# Reshaping a minibinder for a Pseudogymnoascus PPPDE domain-containing protein

The target, possibly one domain of the full protein: MPRLYIAMYEAGTGNYEHWALCVDGDGDNAPTIFEVSGEHGTFAKSAVQDEPESRLLHKRNIAVGEVNERDMPELLKVIDDAKVDNETTEWNCQDYVIEILETLYEECIIDEDDEEFKRGMKKAKDKYFGPL

The starting binder, 90 residues long: SKELLRELRRLLRLLVRRVELYKAGQISEEELNGTDGRRLVEAVIEAIYRLDGLRDPEEIKARVREELRRMGIDESIQDIVDRMLSEVMQ

Predicted starting complex, target first:
Amino acid sequence: MPRLYIAMYEAGTGNYEHWALCVDGDGDNAPTIFEVSGEHGTFAKSAVQDEPESRLLHKRNIAVGEVNERDMPELLKVIDDAKVDNETTEWNCQDYVIEILETLYEECIIDEDDEEFKRGMKKAKDKYFGPL
Amino acid sequence: SKELLRELRRLLRLLVRRVELYKAGQISEEELNGTDGRRLVEAVIEAIYRLDGLRDPEEIKARVREELRRMGIDESIQDIVDRMLSEVMQ
């Protein structure tokens, strides 16, 4: 079953860590990194197959559960439909990740009894919010 | 609807973040209630209308407080949000 995790990166000159949602690849394939990049007003989403730990300033990964392989098309649709909010000052890359994960949980793509999701979301939310 | 509630909660999460910055001293009260803060509060009011049809200021404030309580948001933050709503709806 593909695993989900949040990769977190040290802020370069900003006031908050950069977050990306990562989904395990099958077999020999690298994970897919889903994120937004840019700053308020110019965020753009991307999906890249790469090892999140090999990218500059990587700090940690937080496991946030897993999905059944049969549900991968629905997971990808949730991510594809996710809002990029370039109009709200408070919205950033962390909200992108949180909103996708909450939607996956609400739509039962992540099992409601997934304890790794519950623990991981709590850990992530403890780090959610930095100085703007 | 499910989507309307999700949007309300998304906007409330962002509003709570703004209030937390204020409580931490990272933005002033003037900044808290500035143009961006007002715009976010107006979006919450519109989301309440779309979800529940409420237009009365006291009903809107009660509904927002109820939702923040369900989201586990601290009472001190609820109180600041209530004041921000009152500022916009005057």

The target site combines acidic helical residues (Asp95, Glu99, Glu106, Glu107), a loop stretch from Asp85 to Asn92, and an aromatic pair, Tyr128 and Phe129. The binder meets it mainly with arginines and leucines on its first helix, helped by its third. Every structure and binding outcome here is a computed prediction; none comes from an experiment.

Each step makes substitutions in the incumbent, the best design so far. Below, residues numbered 83 or higher are the target's, and the rest are the binder's.

## Step 1: R6H/R10E/R18N

Imagine the starting binder with R6H/R10E/R18N. How would its affinity compare? It is predicted to be far lower.

Arg6, Arg10 and Arg18 form salt bridges with the target's Glu106 and Glu107, Asp85, and Glu90, respectively. Without them the binder has no reliable placement. Losing positive charge against an acidic surface is the likely cause, though no single substitution can be blamed.

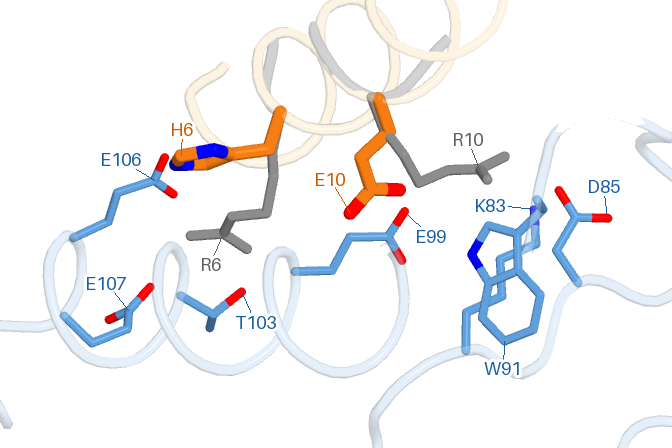
R10E and R6H on the earlier pose, with old side chains gray, new ones orange, and target residues, including Asp85 and Glu106, blue. Each close-up shows one of several predicted models, with close polar atoms joined by dashes; only those that persist from model to model count as bonds in the text.

## Step 2: R17F

Does R17F enhance binding? No, predicted binding is greatly diminished.

The binder's Arg17 lies against the target's Tyr128 and Phe129. Phenylalanine might seem a natural partner for those rings, yet no convincing complex emerges. The position may need a flexible, positive side chain.

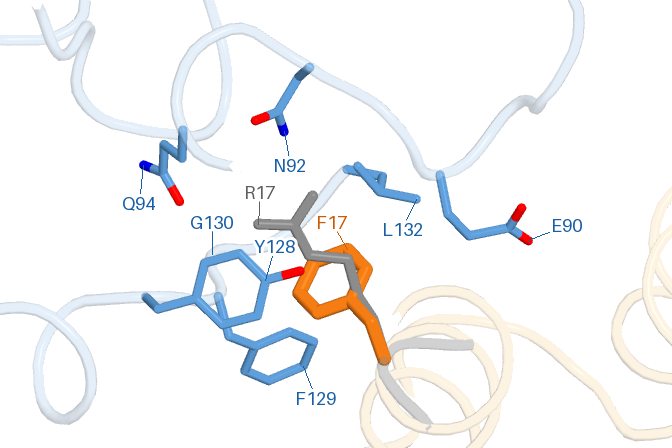
R17F overlaid on the earlier pose beside target Tyr128 and Phe129.

## Step 3: L51A

Is L51A a good or bad idea for binding? A good one: predicted affinity rises, and this variant becomes the incumbent.

Neither leucine nor the smaller alanine at this third-helix position keeps contact with the target, so the contacts do not explain the gain.

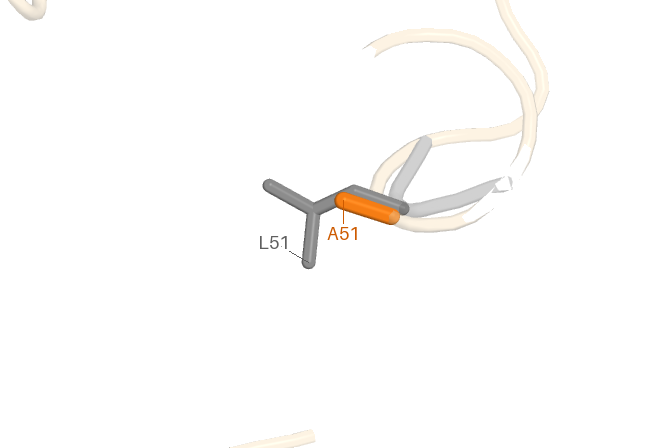
L51A, with no target residue near enough to draw.

## Step 4: R13F/R17K

Suppose the incumbent carries R13F/R17K. Where does its affinity land? Far lower, by prediction.

Arg13, on the first helix, bridges to the target's Asp95 and Glu99, while Arg17 hydrogen-bonds to Tyr128's backbone. The variant cannot be placed with confidence. Lysine keeps its position's charge and phenylalanine does not, making R13F the stronger suspect.

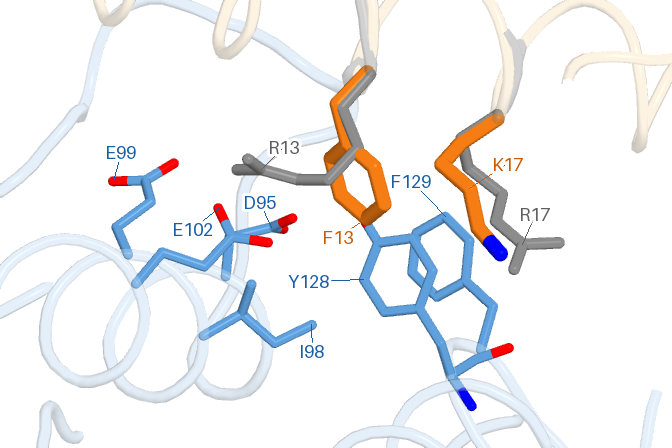
R13F/R17K on the earlier pose, with target Asp95, Glu99 and Tyr128.

## Step 5: R13Y/L14Q/L21M

Is binding enhanced by R13Y/L14Q/L21M? No, it is computed to fall steeply.

Leu14 nestles against the target's Thr88, Glu90 and Trp91, while Leu21 only grazes Phe129 and Leu132. The new contacts are uncertain, but glutamine makes a greasy contact polar and tyrosine cannot replace Arg13's salt bridges. Either could hurt.

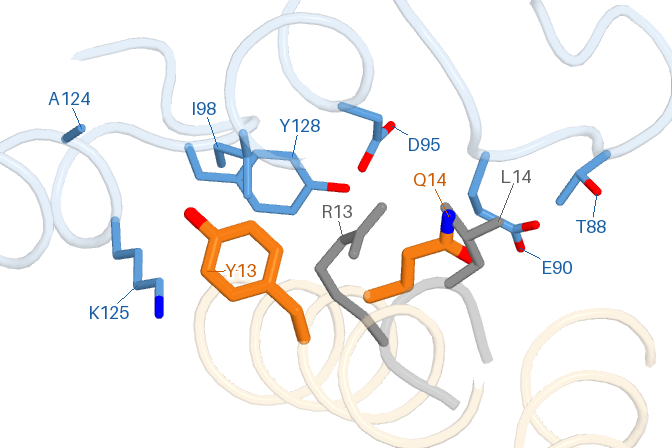
R13Y and L14Q near target Thr88, Glu90, Asp95 and Tyr128.

## Step 6: R6N/R13Y/L14N

What about R6N/R13Y/L14N, good idea or bad? Bad: modelled binding drops sharply.

Two arginines that pair with target acids become neutral, and Leu14 becomes polar. No dependable binding arrangement remains, plausibly because charge pairing and hydrophobic contact suffer together.

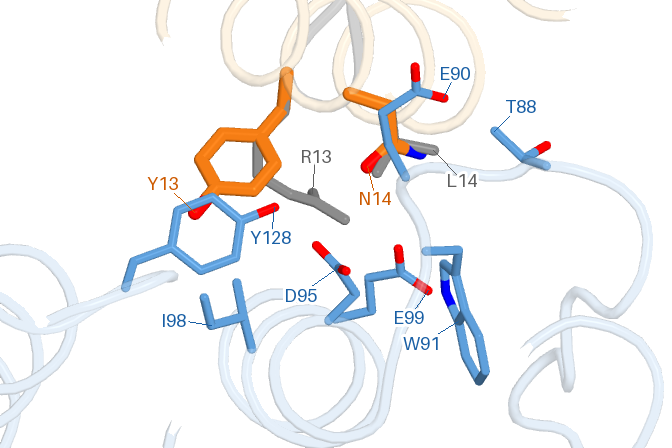
R13Y and L14N on the earlier pose, facing target Trp91, Asp95 and Glu99.

## Step 7: L14I

Picture a version differing only by L14I. How does its affinity compare? The prediction is far lower.

Isoleucine still meets the target's Thr88, Glu90 and Trp91. Elsewhere, Arg13 gains contact with Ile98 and Arg10 loses its bridge to Glu99. Isoleucine branches closer to the backbone than leucine, which may change how the helix sits.

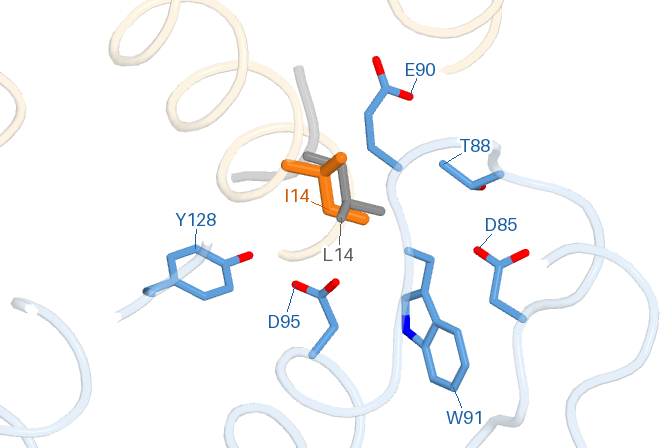
L14I beside target Thr88, Glu90 and Trp91.

## Step 8: K2Y/R18K/D36T

Does K2Y/R18K/D36T strengthen binding? No, it is expected to be much weaker.

In the incumbent, Lys2 pairs with the target's Glu107, Arg18 pairs with Glu90, and third-helix Asp36 hydrogen-bonds to Thr89. The variant's placement is unresolved. Disturbing these polar links together may be too much, even with position 18 still positive.

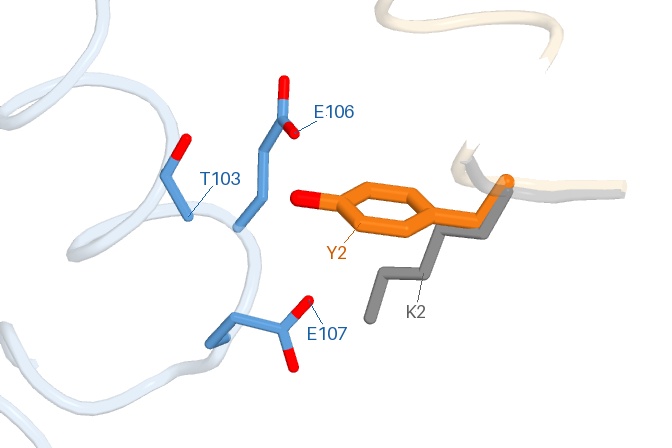
K2Y on the earlier pose, near target Thr103, Glu106 and Glu107.

## Step 9: E20L

Is E20L a good move or a bad one? Bad here, since predicted binding drops.

First-helix Glu20 has no lasting target contact. Leucine reaches the target's Gly130, and Arg13, Val16 and Leu21 gain contacts nearby. However, Lys2 and Arg6 both lose their bridges to Glu107, suggesting that one end of the helix gains at the other's expense.

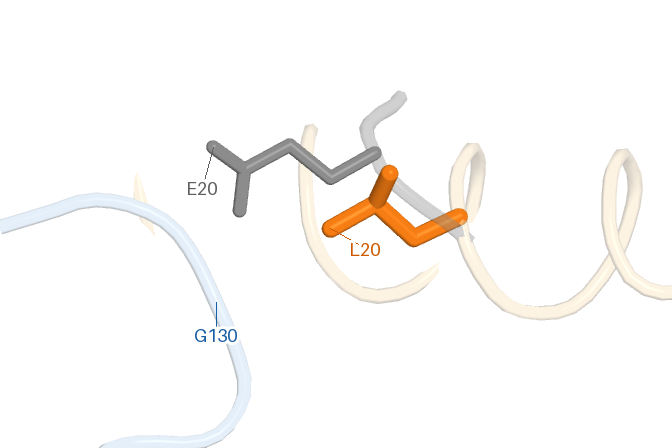
E20L beside target Gly130.

## Step 10: K2H

If only K2H is introduced, what happens to affinity? It is computed to be lower.

Lys2's salt bridge to the target's Glu107 disappears, and histidine, usually neutral, finds no steady partner. Arg10 also loses its bridge to Glu99. Charge seems useful even at the helix tip.

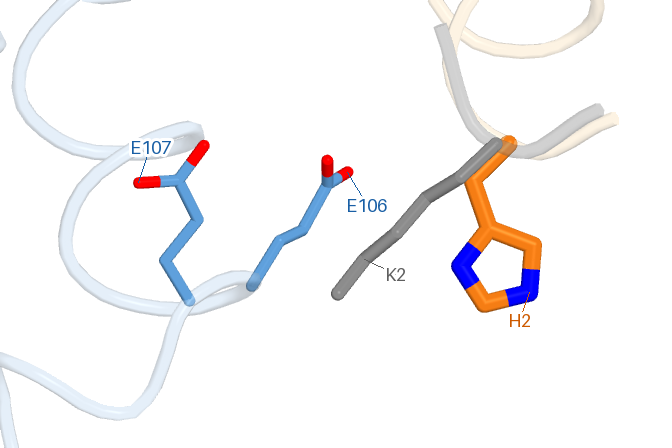
K2H near target Glu106 and Glu107.

## Step 11: R10E/R17P

Is binding improved by R10E/R17P? No, the prediction is a large loss.

Glutamate puts negative charge where Arg10 pairs with the target's Asp85 and Glu99. Proline removes Arg17's reach toward Tyr128 and may kink the helix. Either could explain why no trustworthy complex appears.

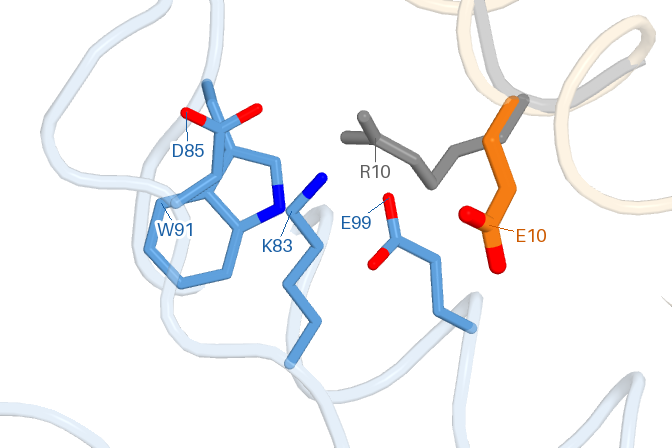
R10E on the earlier pose, among target Lys83, Asp85 and Glu99.

## Step 12: L14Y

Does L14Y help or hurt? It hurts predicted binding severely.

Leucine's fit against the target's Thr88, Glu90 and Trp91 gives way to an uncertain placement. Tyrosine's larger, hydroxyl-tipped ring probably suits this loop poorly.

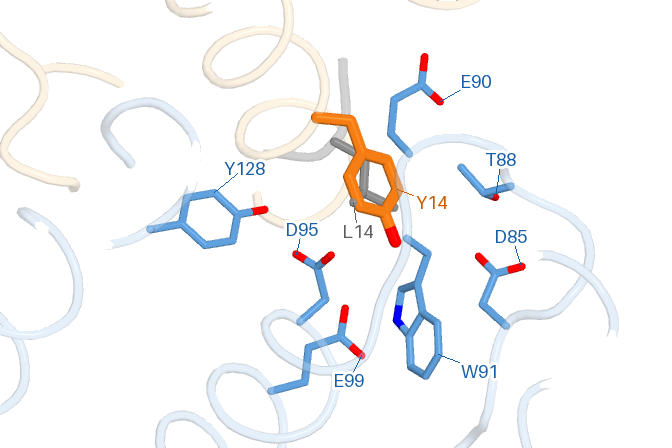
L14Y with target Thr88, Glu90, Trp91 and Asp95.

## Step 13: R17K/L21A/R39K

Imagine the incumbent with R17K/L21A/R39K. How would its affinity compare? It is predicted to be far higher, and all three substitutions carry forward.

Lys17 stays against the target's Tyr128 and Phe129, moves its hydrogen bond from Tyr128's backbone to Glu90's, and adds a salt bridge to Asp95. Ala21 brushes Pro131. Lys39 pairs with Glu87, where Arg39 had no steady partner, while Asp36 loses some contact with Thr89.

The new charge pairs plausibly drive the gain, but no substitution is tested alone. R17K also appears in step 4, which adds to the suspicion of R13F there.

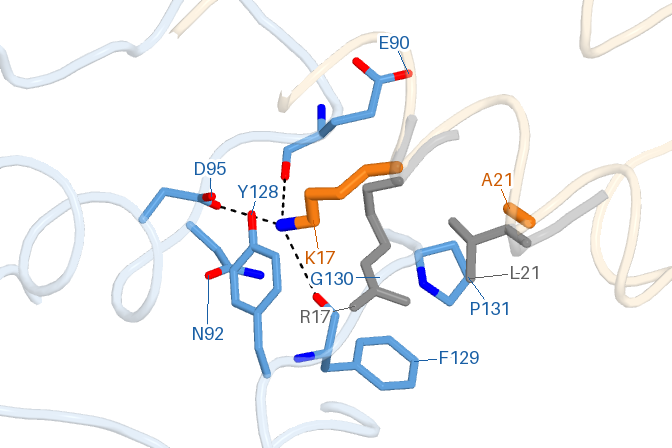
R17K and L21A with target Glu90, Asp95, Tyr128, Phe129 and Pro131.

## Step 14: K2Y/R13N/A21S

Does K2Y/R13N/A21S enhance binding? No, modelled binding is greatly diminished.

Neutral residues replace the binder's links from Lys2 to Glu107 and from Arg13 to Asp95 and Glu99, and no clear pose results. Since Ala21 only skims the target, the lost charges seem the likelier cause.

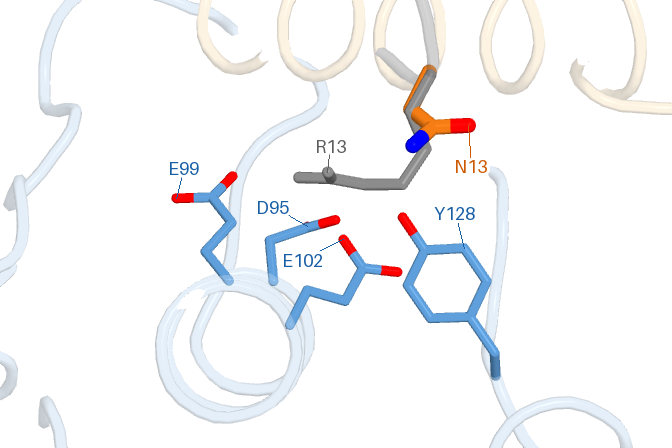
R13N on the earlier pose, near target Asp95, Glu99 and Tyr128.

## Step 15: E7Q/R13S/R18H

And E7Q/R13S/R18H, good idea or bad? Bad, with a steep fall in predicted affinity.

Each original residue makes a salt bridge to the target: Glu7 with Lys83, Arg13 with Asp95 and Glu99, and Arg18 with Glu90. The largely neutral replacements probably cannot sustain these, and the variant has no reliable docking position.

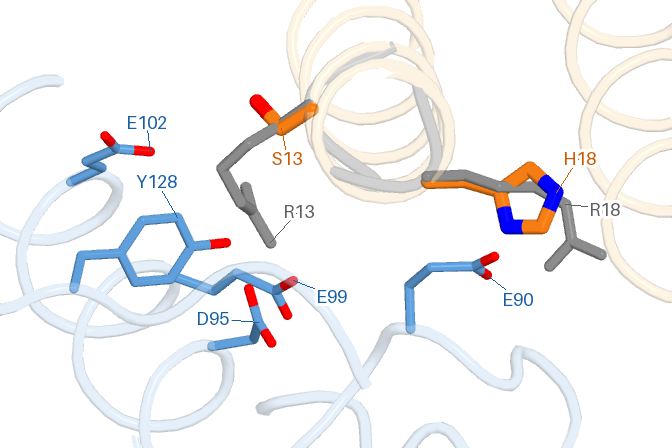
R13S and R18H on the earlier pose, with target Glu90, Asp95 and Glu99.

## Step 16: L14I

Now put L14I into the current incumbent. How does affinity compare? Again it is predicted to be far lower.

Ile14 keeps the target's Thr88 and Trp91 but loses Glu90. Arg10 also parts from Lys83, and a new bridge from Arg13 to Glu102 apparently fails to compensate. The preference for leucine holds in both backgrounds.

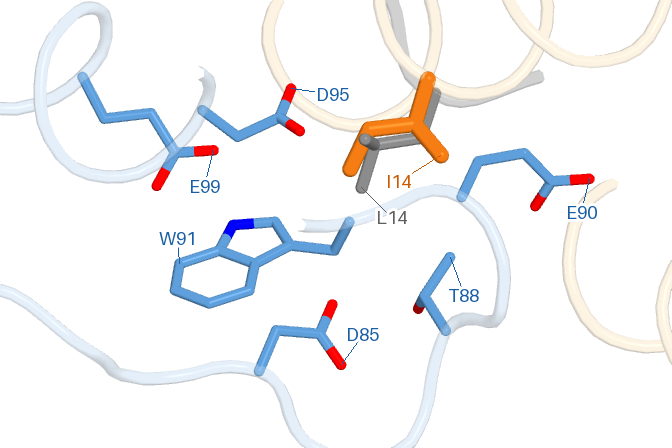
L14I among target Thr88, Glu90 and Trp91.

## Step 17: L14V

Is binding enhanced by L14V? No, it is computed to be much weaker.

Valine touches the target's Thr88 and Glu90 but no longer reaches Trp91, and Arg10 loses its bridge to Glu99. Alongside isoleucine and tyrosine, this suggests that position 14 depends on shape as well as hydrophobicity.

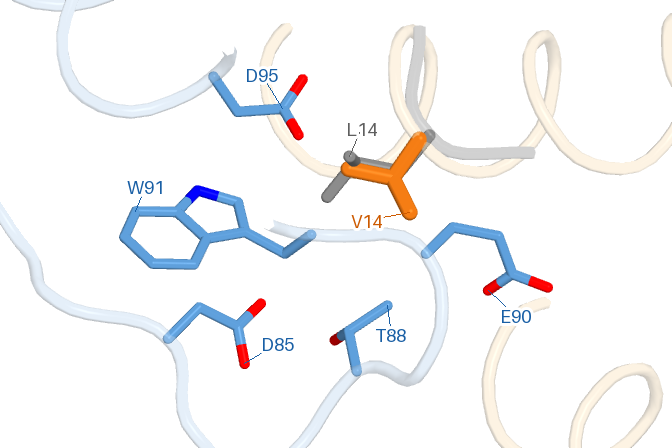
L14V facing target Thr88, Glu90 and Trp91.

## Step 18: E20L/Q26M

Is E20L/Q26M a good or bad idea? Good: predicted affinity rises, and the pair joins the incumbent.

Unlike Glu20, Leu20 rests on the target's Phe129, as Arg13 and Val16 now do too. In a binder loop, Met26 lightly meets Leu132, where Gln26 grazed Pro131. Glu7 and Arg10 lose contact with Lys83, which removes both a salt bridge and a close pairing of like charges.

A hydrophobic cluster around Phe129 may explain the gain. Since E20L alone loses in step 9, any benefit from it seems to depend on Met26, the step 13 substitutions, or both.

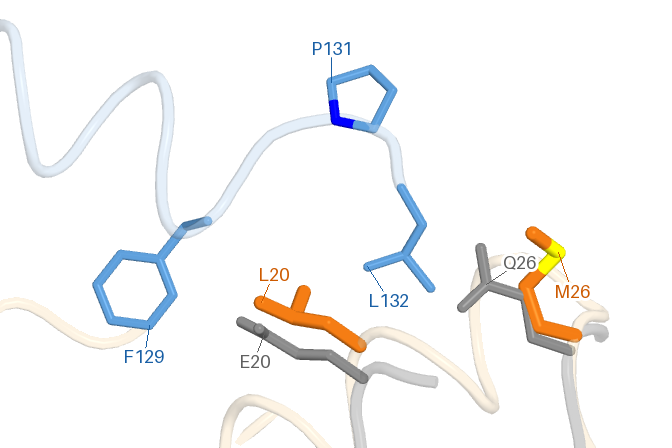
Q26M and E20L beside target Phe129, Pro131 and Leu132.

## Step 19: D36S

Consider a version differing only by D36S. How would its affinity compare? It is predicted to be roughly unchanged, so the incumbent stays.

Asp36's hydrogen bond to the target's Thr89 becomes a faint touch from serine, while the binder's Leu40 gains contact with Thr88. The two changes may offset each other.

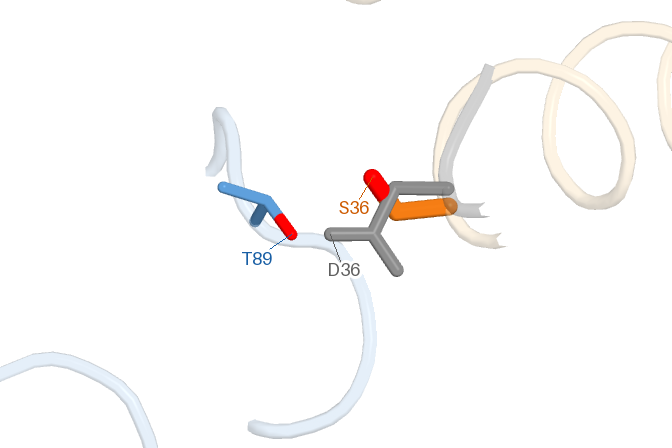
D36S beside target Thr89.

## What this target wants

The best design comes from step 18. It carries R17K/E20L/L21A/Q26M/R39K/L51A and is predicted to bind far better than the start, with a confidently modelled interface.

Its sequence: SKELLRELRRLLRLLVKRVLAYKAGMISEEELNGTDGRKLVEAVIEAIYRADGLRDPEEIKARVREELRRMGIDESIQDIVDRMLSEVMQ

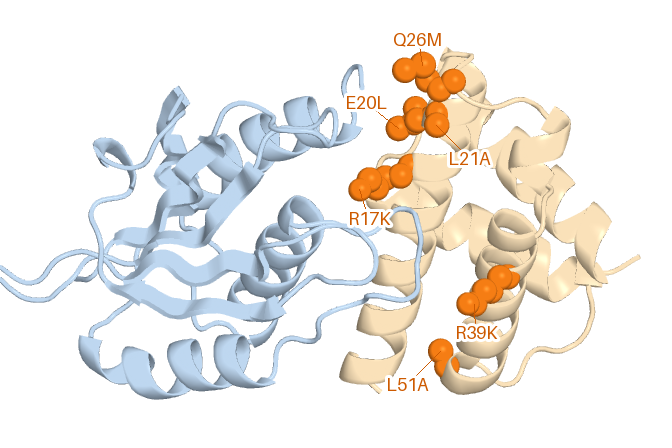
The whole final complex, target pale blue and binder pale orange, with side chains that differ from the start as orange spheres.

The predictions favor a helix that lays positive side chains along the target's acids. Lys2, Arg6 and Arg9 cover Glu106 and Glu107, Arg10 pairs with Asp85, Arg13 with Asp95 and Glu99, and Arg18 with Glu90. Lysine at 17 reaches both Asp95 and Glu90's backbone. Every variant lacking Arg13 fares far worse, though each also carries other substitutions.

Among nonpolar contacts, they favor leucine specifically at 14, against the target's Thr88, Glu90 and Trp91. Val16 and Leu20 cover Phe129, although Leu20 is favored only in combination with other changes. On the third helix, position 36 accepts aspartate or serine beside Thr89.

The predictions argue against neutralizing or reversing the helix's positive charges, placing phenylalanine or probably proline at 17, and replacing Leu14, even with a residue as similar as isoleucine.